The target is a coiled coil domain-containing protein from Anaerolineae, and the sequence used here may be just one domain of it.

Target sequence: MLNLNKQTIEAYQQKMRAQIKEMKAGMQMLEARAENTGADMRIQYQKNMNDWKSRIEEIEAKLNKLSGSSEDAWNDIRSGIDNTMNELQTSIQKAIDQLKN

The site lies mainly on two helical stretches, Gln19 to Arg33 and Gln89 to Ile96, followed by a loop bearing Leu99 and Asn101. It mixes greasy side chains, such as Met23, Met29 and Ile92, with the charges of Glu22 and Arg33. The binder is an antibody Fv, numbered sequentially along each chain, and its starting contacts come from VH.

Starting design: VH: QVQLVQSGGGVVQPRRSLRLSCAASGFIFMFRDMHWVRQAPGKGLEWVAVITLNSSEKYYADSVKGRFTVSRDNSKNTLYLQMNSLRAEDTSVYYCAREEPIFDGSEVIPSPLDTWGQGTLVTVSS VL: QPVLTQPPSASGSPGQRVTISCSGSSSNIGDGYVNWYQQLPGTAPKLLIYSNNKRPSGVPDRFSGSKSGTSASLAISGLQSEDEAVYYCAAPDDSDDDGWVFGGGTKLTVL

This is the structural model for those sequences.
Amino acid sequence: MLNLNKQTIEAYQQKMRAQIKEMKAGMQMLEARAENTGADMRIQYQKNMNDWKSRIEEIEAKLNKLSGSSEDAWNDIRSGIDNTMNELQTSIQKAIDQLKN
Amino acid sequence: QVQLVQSGGGVVQPRRSLRLSCAASGFIFMFRDMHWVRQAPGKGLEWVAVITLNSSEKYYADSVKGRFTVSRDNSKNTLYLQMNSLRAEDTSVYYCAREEPIFDGSEVIPSPLDTWGQGTLVTVSS
Amino acid sequence: QPVLTQPPSASGSPGQRVTISCSGSSSNIGDGYVNWYQQLPGTAPKLLIYSNNKRPSGVPDRFSGSKSGTSASLAISGLQSEDEAVYYCAAPDDSDDDGWVFGGGTKLTVL
């Protein structure tokens, strides 16, 4: 029943990897729709995309560390992953709103 | 636990309006194009509408153009279908459905509806 | 008056192989990608085949799809009683609206 249970860690990792896969597919969709924008907007969009890819890599690295974590480290790593994922989704939502106009 | 839970159906008189809702959970709603598909009693499936992930594009079947409006609220993870000027032939079970994007290189190709809601019956009757 | 033509019914005995045809035109099946949906009695449709011949996770490999010219086919091998359902083909229409067109459905009966 503890946070360090092997099944709990594996379930969290599976959930996060599924969300990462979904994020990557969504980012690919946004890239396809941005191809018809002007040069300045594409440059800004490319910077956003590079930042998002970097944050995904950070999450993936932290996910790999979970299997060997102590109970205290597990909670800190999980909280960091959740925060980074939340910030990433917020950043992408802002970019989606900008493409409307 | 991907789910689409629908509400808002019922019996309504001709020329009246209804709004259908489709609540999404278990996936990142803001990244998915969403569709409405209907099925008249004892009949086949008929595509109704699509709305893109950023609401920039909306497309409708000819049978509903000018009467139905698809919309979404990404902050509520909810898809809507506003049905105005309803006719007897609009009587159907209405399904919302999620698109699974398929890529050919950098291009999105026509993509399947991988998850469907449970259906909401709309009956237009005098 | 569905755009894609399917036989209204098909049947087979357990263990047999059944095929369901779907006939369209160059503006939908010919240039596009065919999906198949299974609808069990009283339930919503379920994606069975996408992109002509690909199976989603969880769909048994006894279901297979193919496309040739303006026609598509769904094959079900090793027929089982739970396969009794209505099967719909779908394809995009070659228009700016990018909508889907469906076949009329084939009711499969397992004898």

Nothing here has been tested at the bench: the structures and all changes in binding are computed.

## VH positions 30, 32 and 103

What happens when VH takes p.Met30Leu, p.Arg32Ser and p.Phe103Gln together? Predicted binding is reduced, and the model cannot place the variant reliably. In the starting design, VH Met30 lies against target Gln89, Ile92, Gln93 and Ile96, VH Arg32 forms a salt bridge with target Glu22, and VH Phe103 covers target Ala25, Gln28 and Met29. The edits reshape a greasy side chain, remove a charge and discard a ring, and any of these could be responsible. The starting design stays.

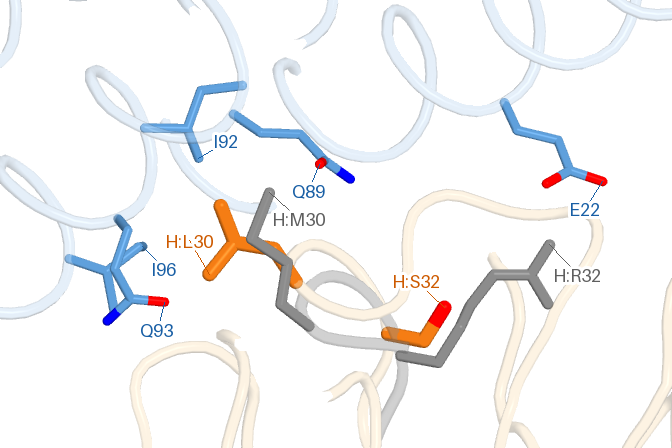
VH p.Met30Leu and p.Arg32Ser near target Glu22, Gln89, Ile92 and Ile96, with old side chains gray, new ones orange and target residues blue. Dashes in these pictures mark polar contacts in a single prediction; some don't hold up in repeat predictions, and the text doesn't count them.

## Tyrosine at VH 53

How does VH p.Leu53Tyr fare in CDR-H2? It is predicted to be damaging and is dropped. The leucine rests against target Met29 and Arg33, whereas the tyrosine variant has no trustworthy pose. Its bulk or its polar hydroxyl may be hard to accommodate.

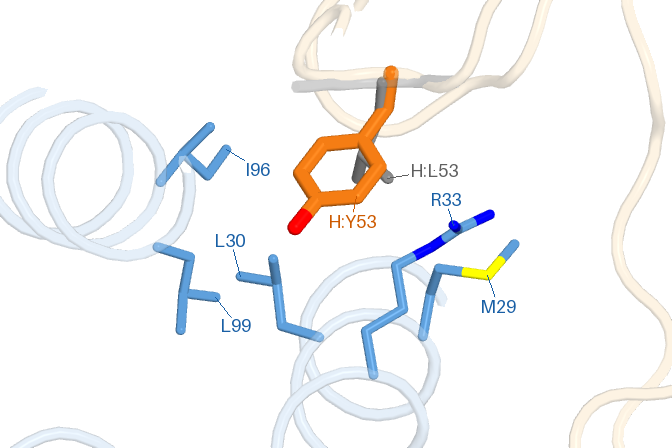
VH p.Leu53Tyr overlaid on the earlier pose, with target Met29, Leu30 and Arg33.

## Arginine at VH 30

Can VH p.Met30Arg stand in for the methionine of CDR-H1? Predicted affinity falls, so methionine stays. Both side chains are long and flexible, but arginine would bring a charge toward target Ile92 and Ile96, where methionine offers a nonpolar surface. That mismatch is an inference, since the variant's position is uncertain.

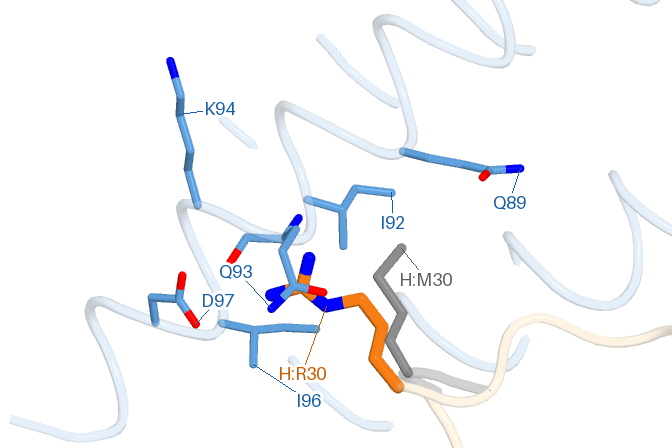
VH p.Met30Arg overlaid on the earlier pose, with target Gln89, Ile92, Gln93 and Ile96.

## Asparagine at VH 31

And next door, what does VH p.Phe31Asn do? The variant is less likely to bind, by the model, and is set aside. The phenylalanine bridges the two helices, touching target Met23 and Gly26 on one and Ile92 and Ile96 on the other. No dependable pose emerges with asparagine, which is probably too small and polar to fill that space.

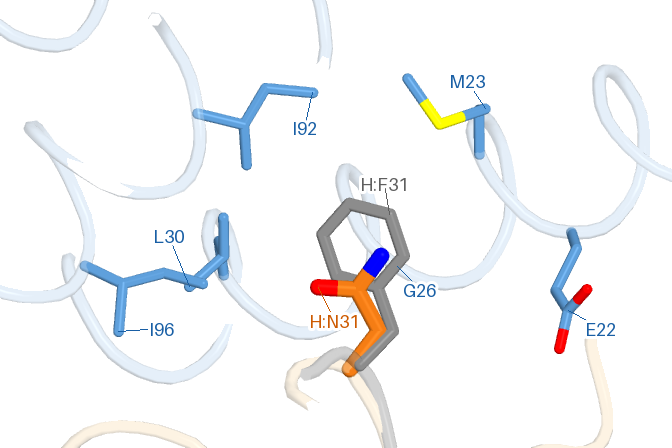
VH p.Phe31Asn overlaid on the earlier pose, with target Met23, Gly26, Ile92 and Ile96.

## Phenylalanine at VH 54

What comes of VH p.Asn54Phe in CDR-H2? Predicted binding is reduced, and asparagine is retained. It only grazes target Ile96, Leu99 and Lys100, so those contacts hardly explain why the model cannot settle the variant on the target. A ring may crowd this edge or disturb the antibody loop.

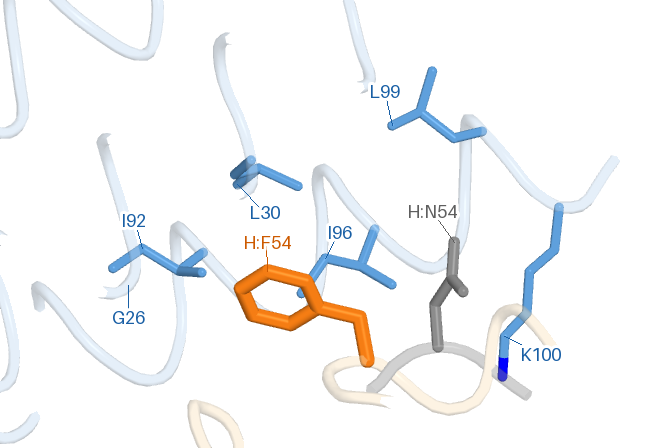
VH p.Asn54Phe with target Ile96, Leu99 and Lys100.

## VH positions 27, 28 and 53

What if VH carries p.Phe27Asn, p.Ile28Lys and p.Leu53Glu? The combination is predicted to be damaging and goes no further. VH Phe27 only brushes target Glu22, while VH Ile28 leans on Glu22 and Met23 and hydrogen-bonds to Glu22 through its backbone. The new lysine and glutamate might seem to complement target Glu22 and Arg33, yet no reliable pose results. Lost nonpolar surface is a plausible cause, though no single edit can be blamed.

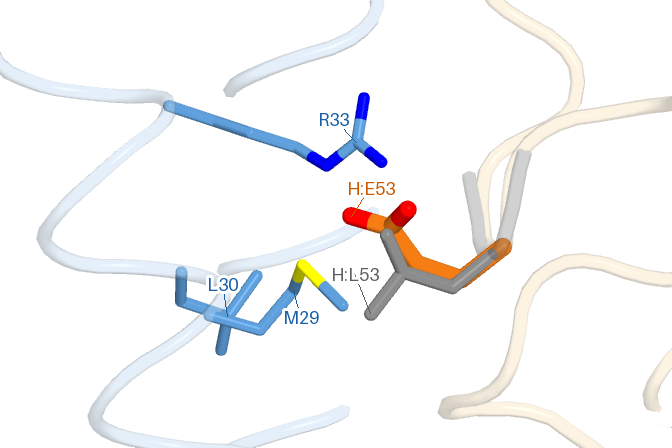
VH p.Leu53Glu overlaid on the earlier pose, with target Met29, Leu30 and Arg33.

## Asparagine at VH 53

How does VH p.Leu53Asn compare with the best design so far? Predicted affinity falls, and leucine stays. Asparagine is similar in size but polar, so it would be a poorer partner for target Met29 and the hydrocarbon stem of Arg33. The pose is again uncertain, but the result suggests that polarity matters here.

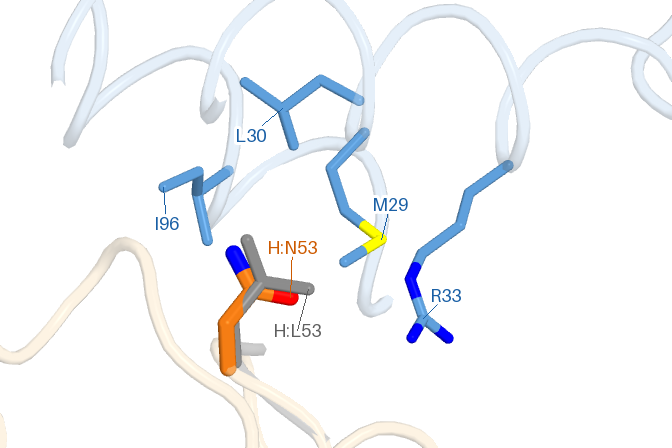
VH p.Leu53Asn overlaid on the earlier pose, with target Met29, Leu30 and Arg33.

## VH positions 31, 33 and 105

Where do VH p.Phe31Gly, p.Asp33Asn and p.Gly105Asn lead? The variant is less likely to bind, by the model, and is not kept. It loses the ring between the helices and the charge that pairs VH Asp33 with target Arg33. It also alters VH Gly105, whose backbone hydrogen-bonds to target Gln28. With no credible pose and simultaneous edits, their effects cannot be separated.

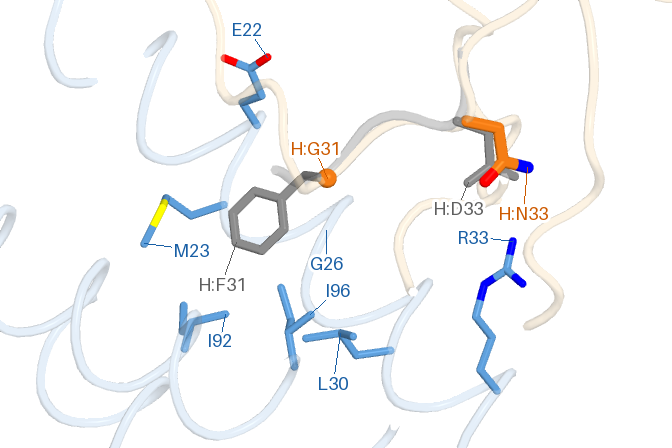
VH p.Phe31Gly and p.Asp33Asn overlaid on the earlier pose, with target Met23, Gly26, Arg33 and Ile96.

## Tyrosine at VH 105

What does VH p.Gly105Tyr do in CDR-H3? Predicted binding is reduced, so the starting design remains the best design so far. The bond to target Gln28 uses the backbone, which tyrosine also has, yet the variant cannot be placed with confidence. Glycine permits bends that other residues resist, and the loop may need one here.

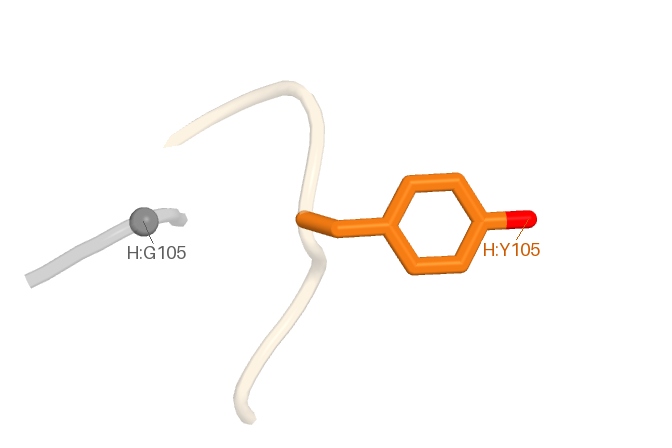
VH p.Gly105Tyr overlaid on the earlier pose, with no target residue near enough to draw.

## VH positions 28, 56 and 107

What follows from VH p.Ile28Phe, p.Ser56Thr and p.Glu107Leu? Predicted affinity rises sharply, and all three edits are carried forward. VH Phe28 preserves the isoleucine's contacts with target Glu22 and Met23, including the backbone hydrogen bond, and extends to Gln19 and Gln89, spanning both helices. VH Thr56 meets target Lys100, where serine had no lasting contact. Neither glutamate nor leucine at VH 107 touches the target consistently at this stage. The ring's wider reach is an attractive explanation, but the gain belongs to the set.

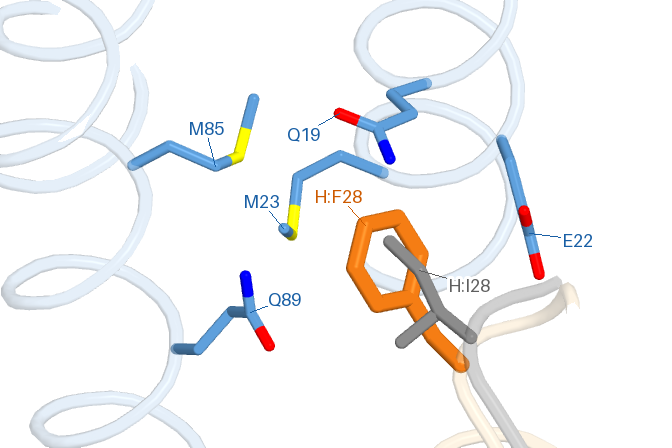
VH p.Ile28Phe with target Gln19, Glu22, Met23 and Gln89.

## VH positions 28, 53 and 101

How does this design respond to VH p.Phe28Glu, p.Leu53Lys and p.Pro101Gly? They are predicted to be severely damaging, leave the pose in doubt and are discarded. Glutamate replaces the ring beside target Glu22, where like charges could repel. Lysine replaces a leucine now nestled against target Met29, Leu30 and Ile96. Glycine removes the proline's contact with target Met29 and may loosen CDR-H3. Each could contribute.

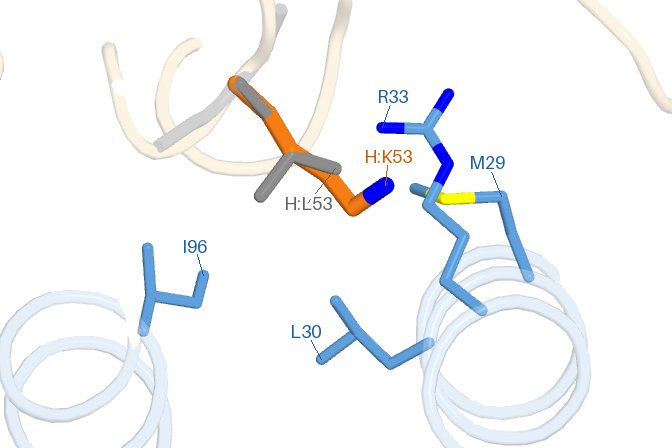
VH p.Leu53Lys overlaid on the earlier pose, with target Met29, Leu30, Arg33 and Ile96.

## Tryptophan at VH 103

What about exchanging one aromatic for another with VH p.Phe103Trp? The edit is predicted to be advantageous and joins the best design so far. Phenylalanine touches target Gln28 and Met29, while tryptophan holds Met29 and reaches along the helix to Ala32. Elsewhere, VH Phe31 gains contact with target Met29 and VH Leu53 with target Arg33. The broader ring may therefore help both directly and by reseating the interface.

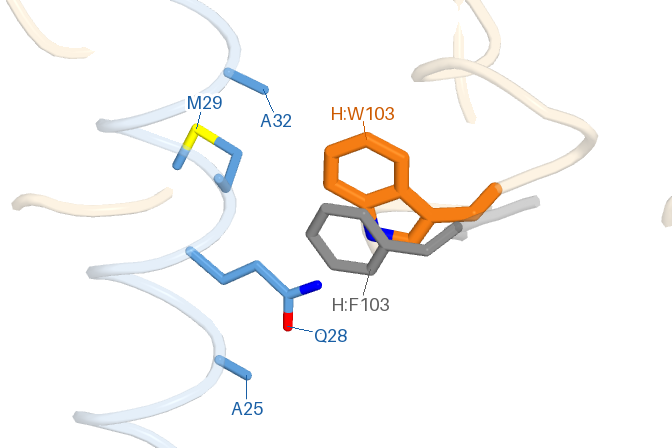
VH p.Phe103Trp with target Ala25, Gln28, Met29 and Ala32.

## Phenylalanine at VH 101

What does VH p.Pro101Phe change in the same loop? Predicted binding is improved, and the edit is kept. By now the proline has no consistent contact with the target, whereas phenylalanine lies over target Ala25, Gly26 and Met29. Alanine and glycine leave a shallow patch on a helix, and a flat ring probably suits it well.

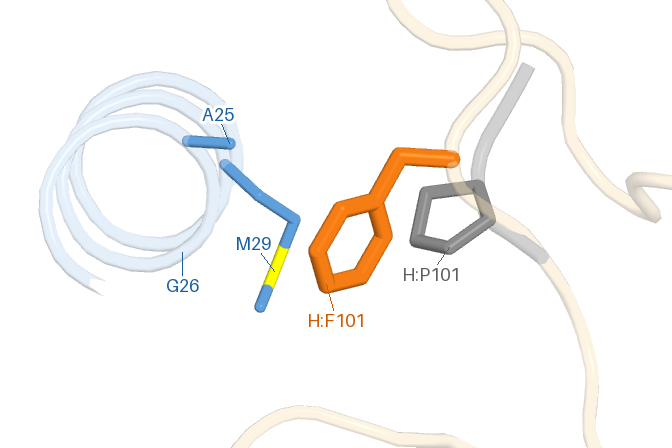
VH p.Pro101Phe with target Ala25, Gly26 and Met29.

## Leucine at VH 33

What is the effect of VH p.Asp33Leu in CDR-H1? The variant is far less likely to bind, by the model, so aspartate stays. Leucine cannot form the salt bridge with target Arg33, and no convincing pose remains. Because this edit comes alone, it points to the aspartate, and probably its charge, as an anchor.

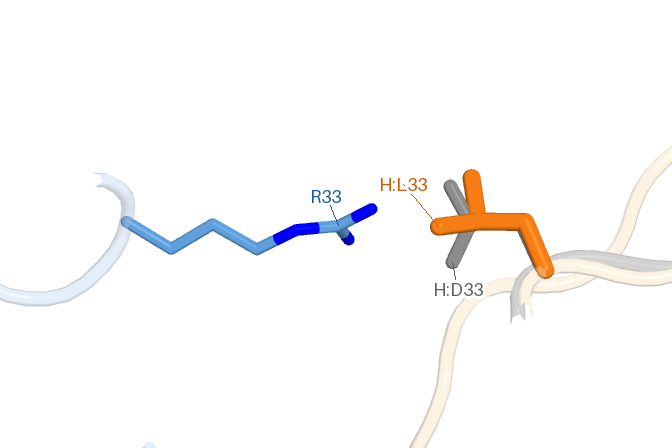
VH p.Asp33Leu overlaid on the earlier pose, with target Arg33.

## Phenylalanine at VH 53

And what of VH p.Leu53Phe? It is predicted to be tolerated, with essentially no change, and leucine is retained. The ring keeps the leucine's contacts with target Arg33 and Ile96 and adds Met29 and Leu30. However, VH Leu107 loses a contact it has acquired with target Met29, so gain and loss may cancel. The earlier tyrosine result could thus reflect its hydroxyl more than its size, although the surrounding design differs.

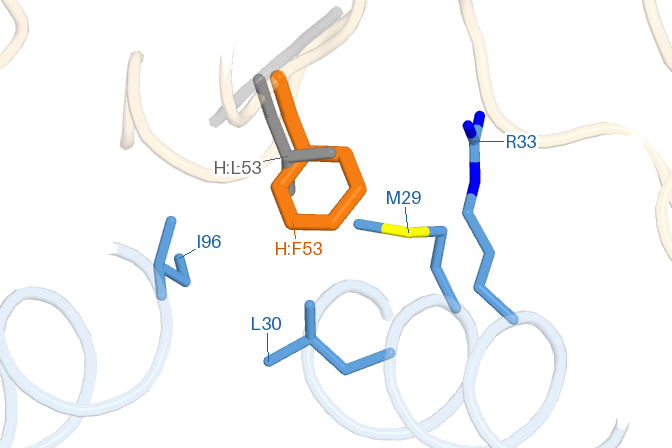
VH p.Leu53Phe with target Met29, Leu30, Arg33 and Ile96.

## Lysine at VH 27

What does VH p.Phe27Lys do to the best design so far? Predicted affinity falls steeply, and the edit is rejected. The phenylalanine merely skims target Glu22, which could in principle attract a lysine, yet the variant has no reliable pose. Target contacts do not explain this. The ring may instead support CDR-H1 from within.

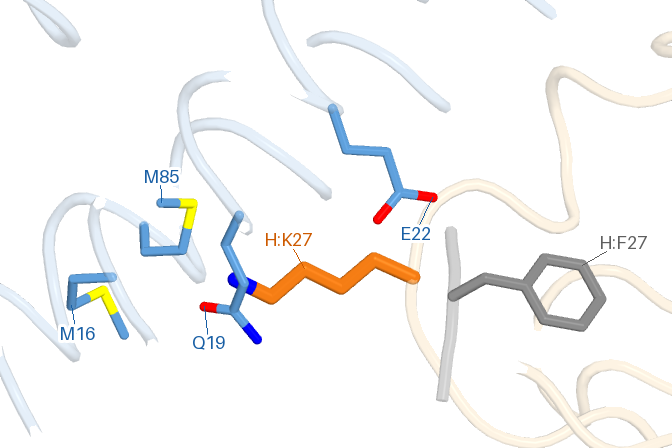
VH p.Phe27Lys overlaid on the earlier pose, with target Gln19 and Glu22.

## The resulting design

The best design overall carries VH p.Ile28Phe, p.Ser56Thr, p.Pro101Phe, p.Phe103Trp and p.Glu107Leu, with VL unchanged. Its predicted binding is greatly improved over the start, and the model is confident of its interface.

Final design: VH: QVQLVQSGGGVVQPRRSLRLSCAASGFFFMFRDMHWVRQAPGKGLEWVAVITLNSTEKYYADSVKGRFTVSRDNSKNTLYLQMNSLRAEDTSVYYCAREEFIWDGSLVIPSPLDTWGQGTLVTVSS VL: QPVLTQPPSASGSPGQRVTISCSGSSSNIGDGYVNWYQQLPGTAPKLLIYSNNKRPSGVPDRFSGSKSGTSASLAISGLQSEDEAVYYCAAPDDSDDDGWVFGGGTKLTVL

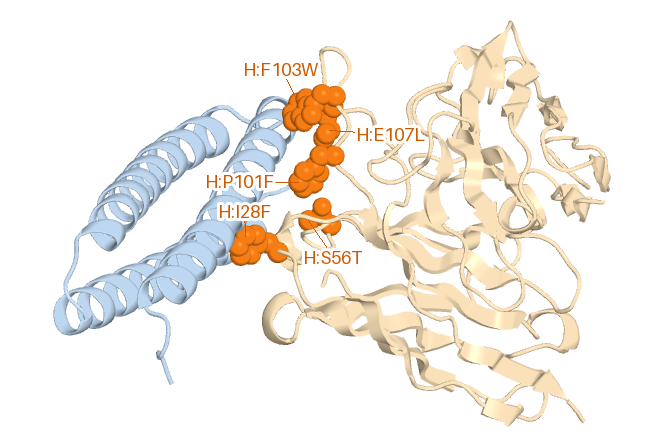
The whole final complex, with the target pale blue, the binder pale orange and side chains that differ from the start as orange spheres.

## What this target wants

The predictions favor broad nonpolar cover across both helices. VH Phe28 and Phe31 span them with rings, while VH Met30 lies against target Met23 and the stretch from Gln89 to Ile96. In CDR-H3, VH Phe101 covers target Ala25 and Gly26, and VH Trp103 reaches target Gln28 and Ala32. Both join VH Leu107 around target Met29. VH 53 suits leucine or phenylalanine, beside target Arg33 and Ile96.

Among polar contacts, the predictions most clearly favor keeping VH Asp33 paired with target Arg33. At the rim, VH Asn54 hydrogen-bonds to the backbone of target Leu99, VH Glu57 to target Asn101, and VH framework Asn74 to target Gln93, though the last two are never varied.

The predictions argue against charge at VH 30, polar replacements at VH 31 and 53, and large rings at VH 54 and 105. They also favor keeping VH Phe27, even though it makes so little contact with the target.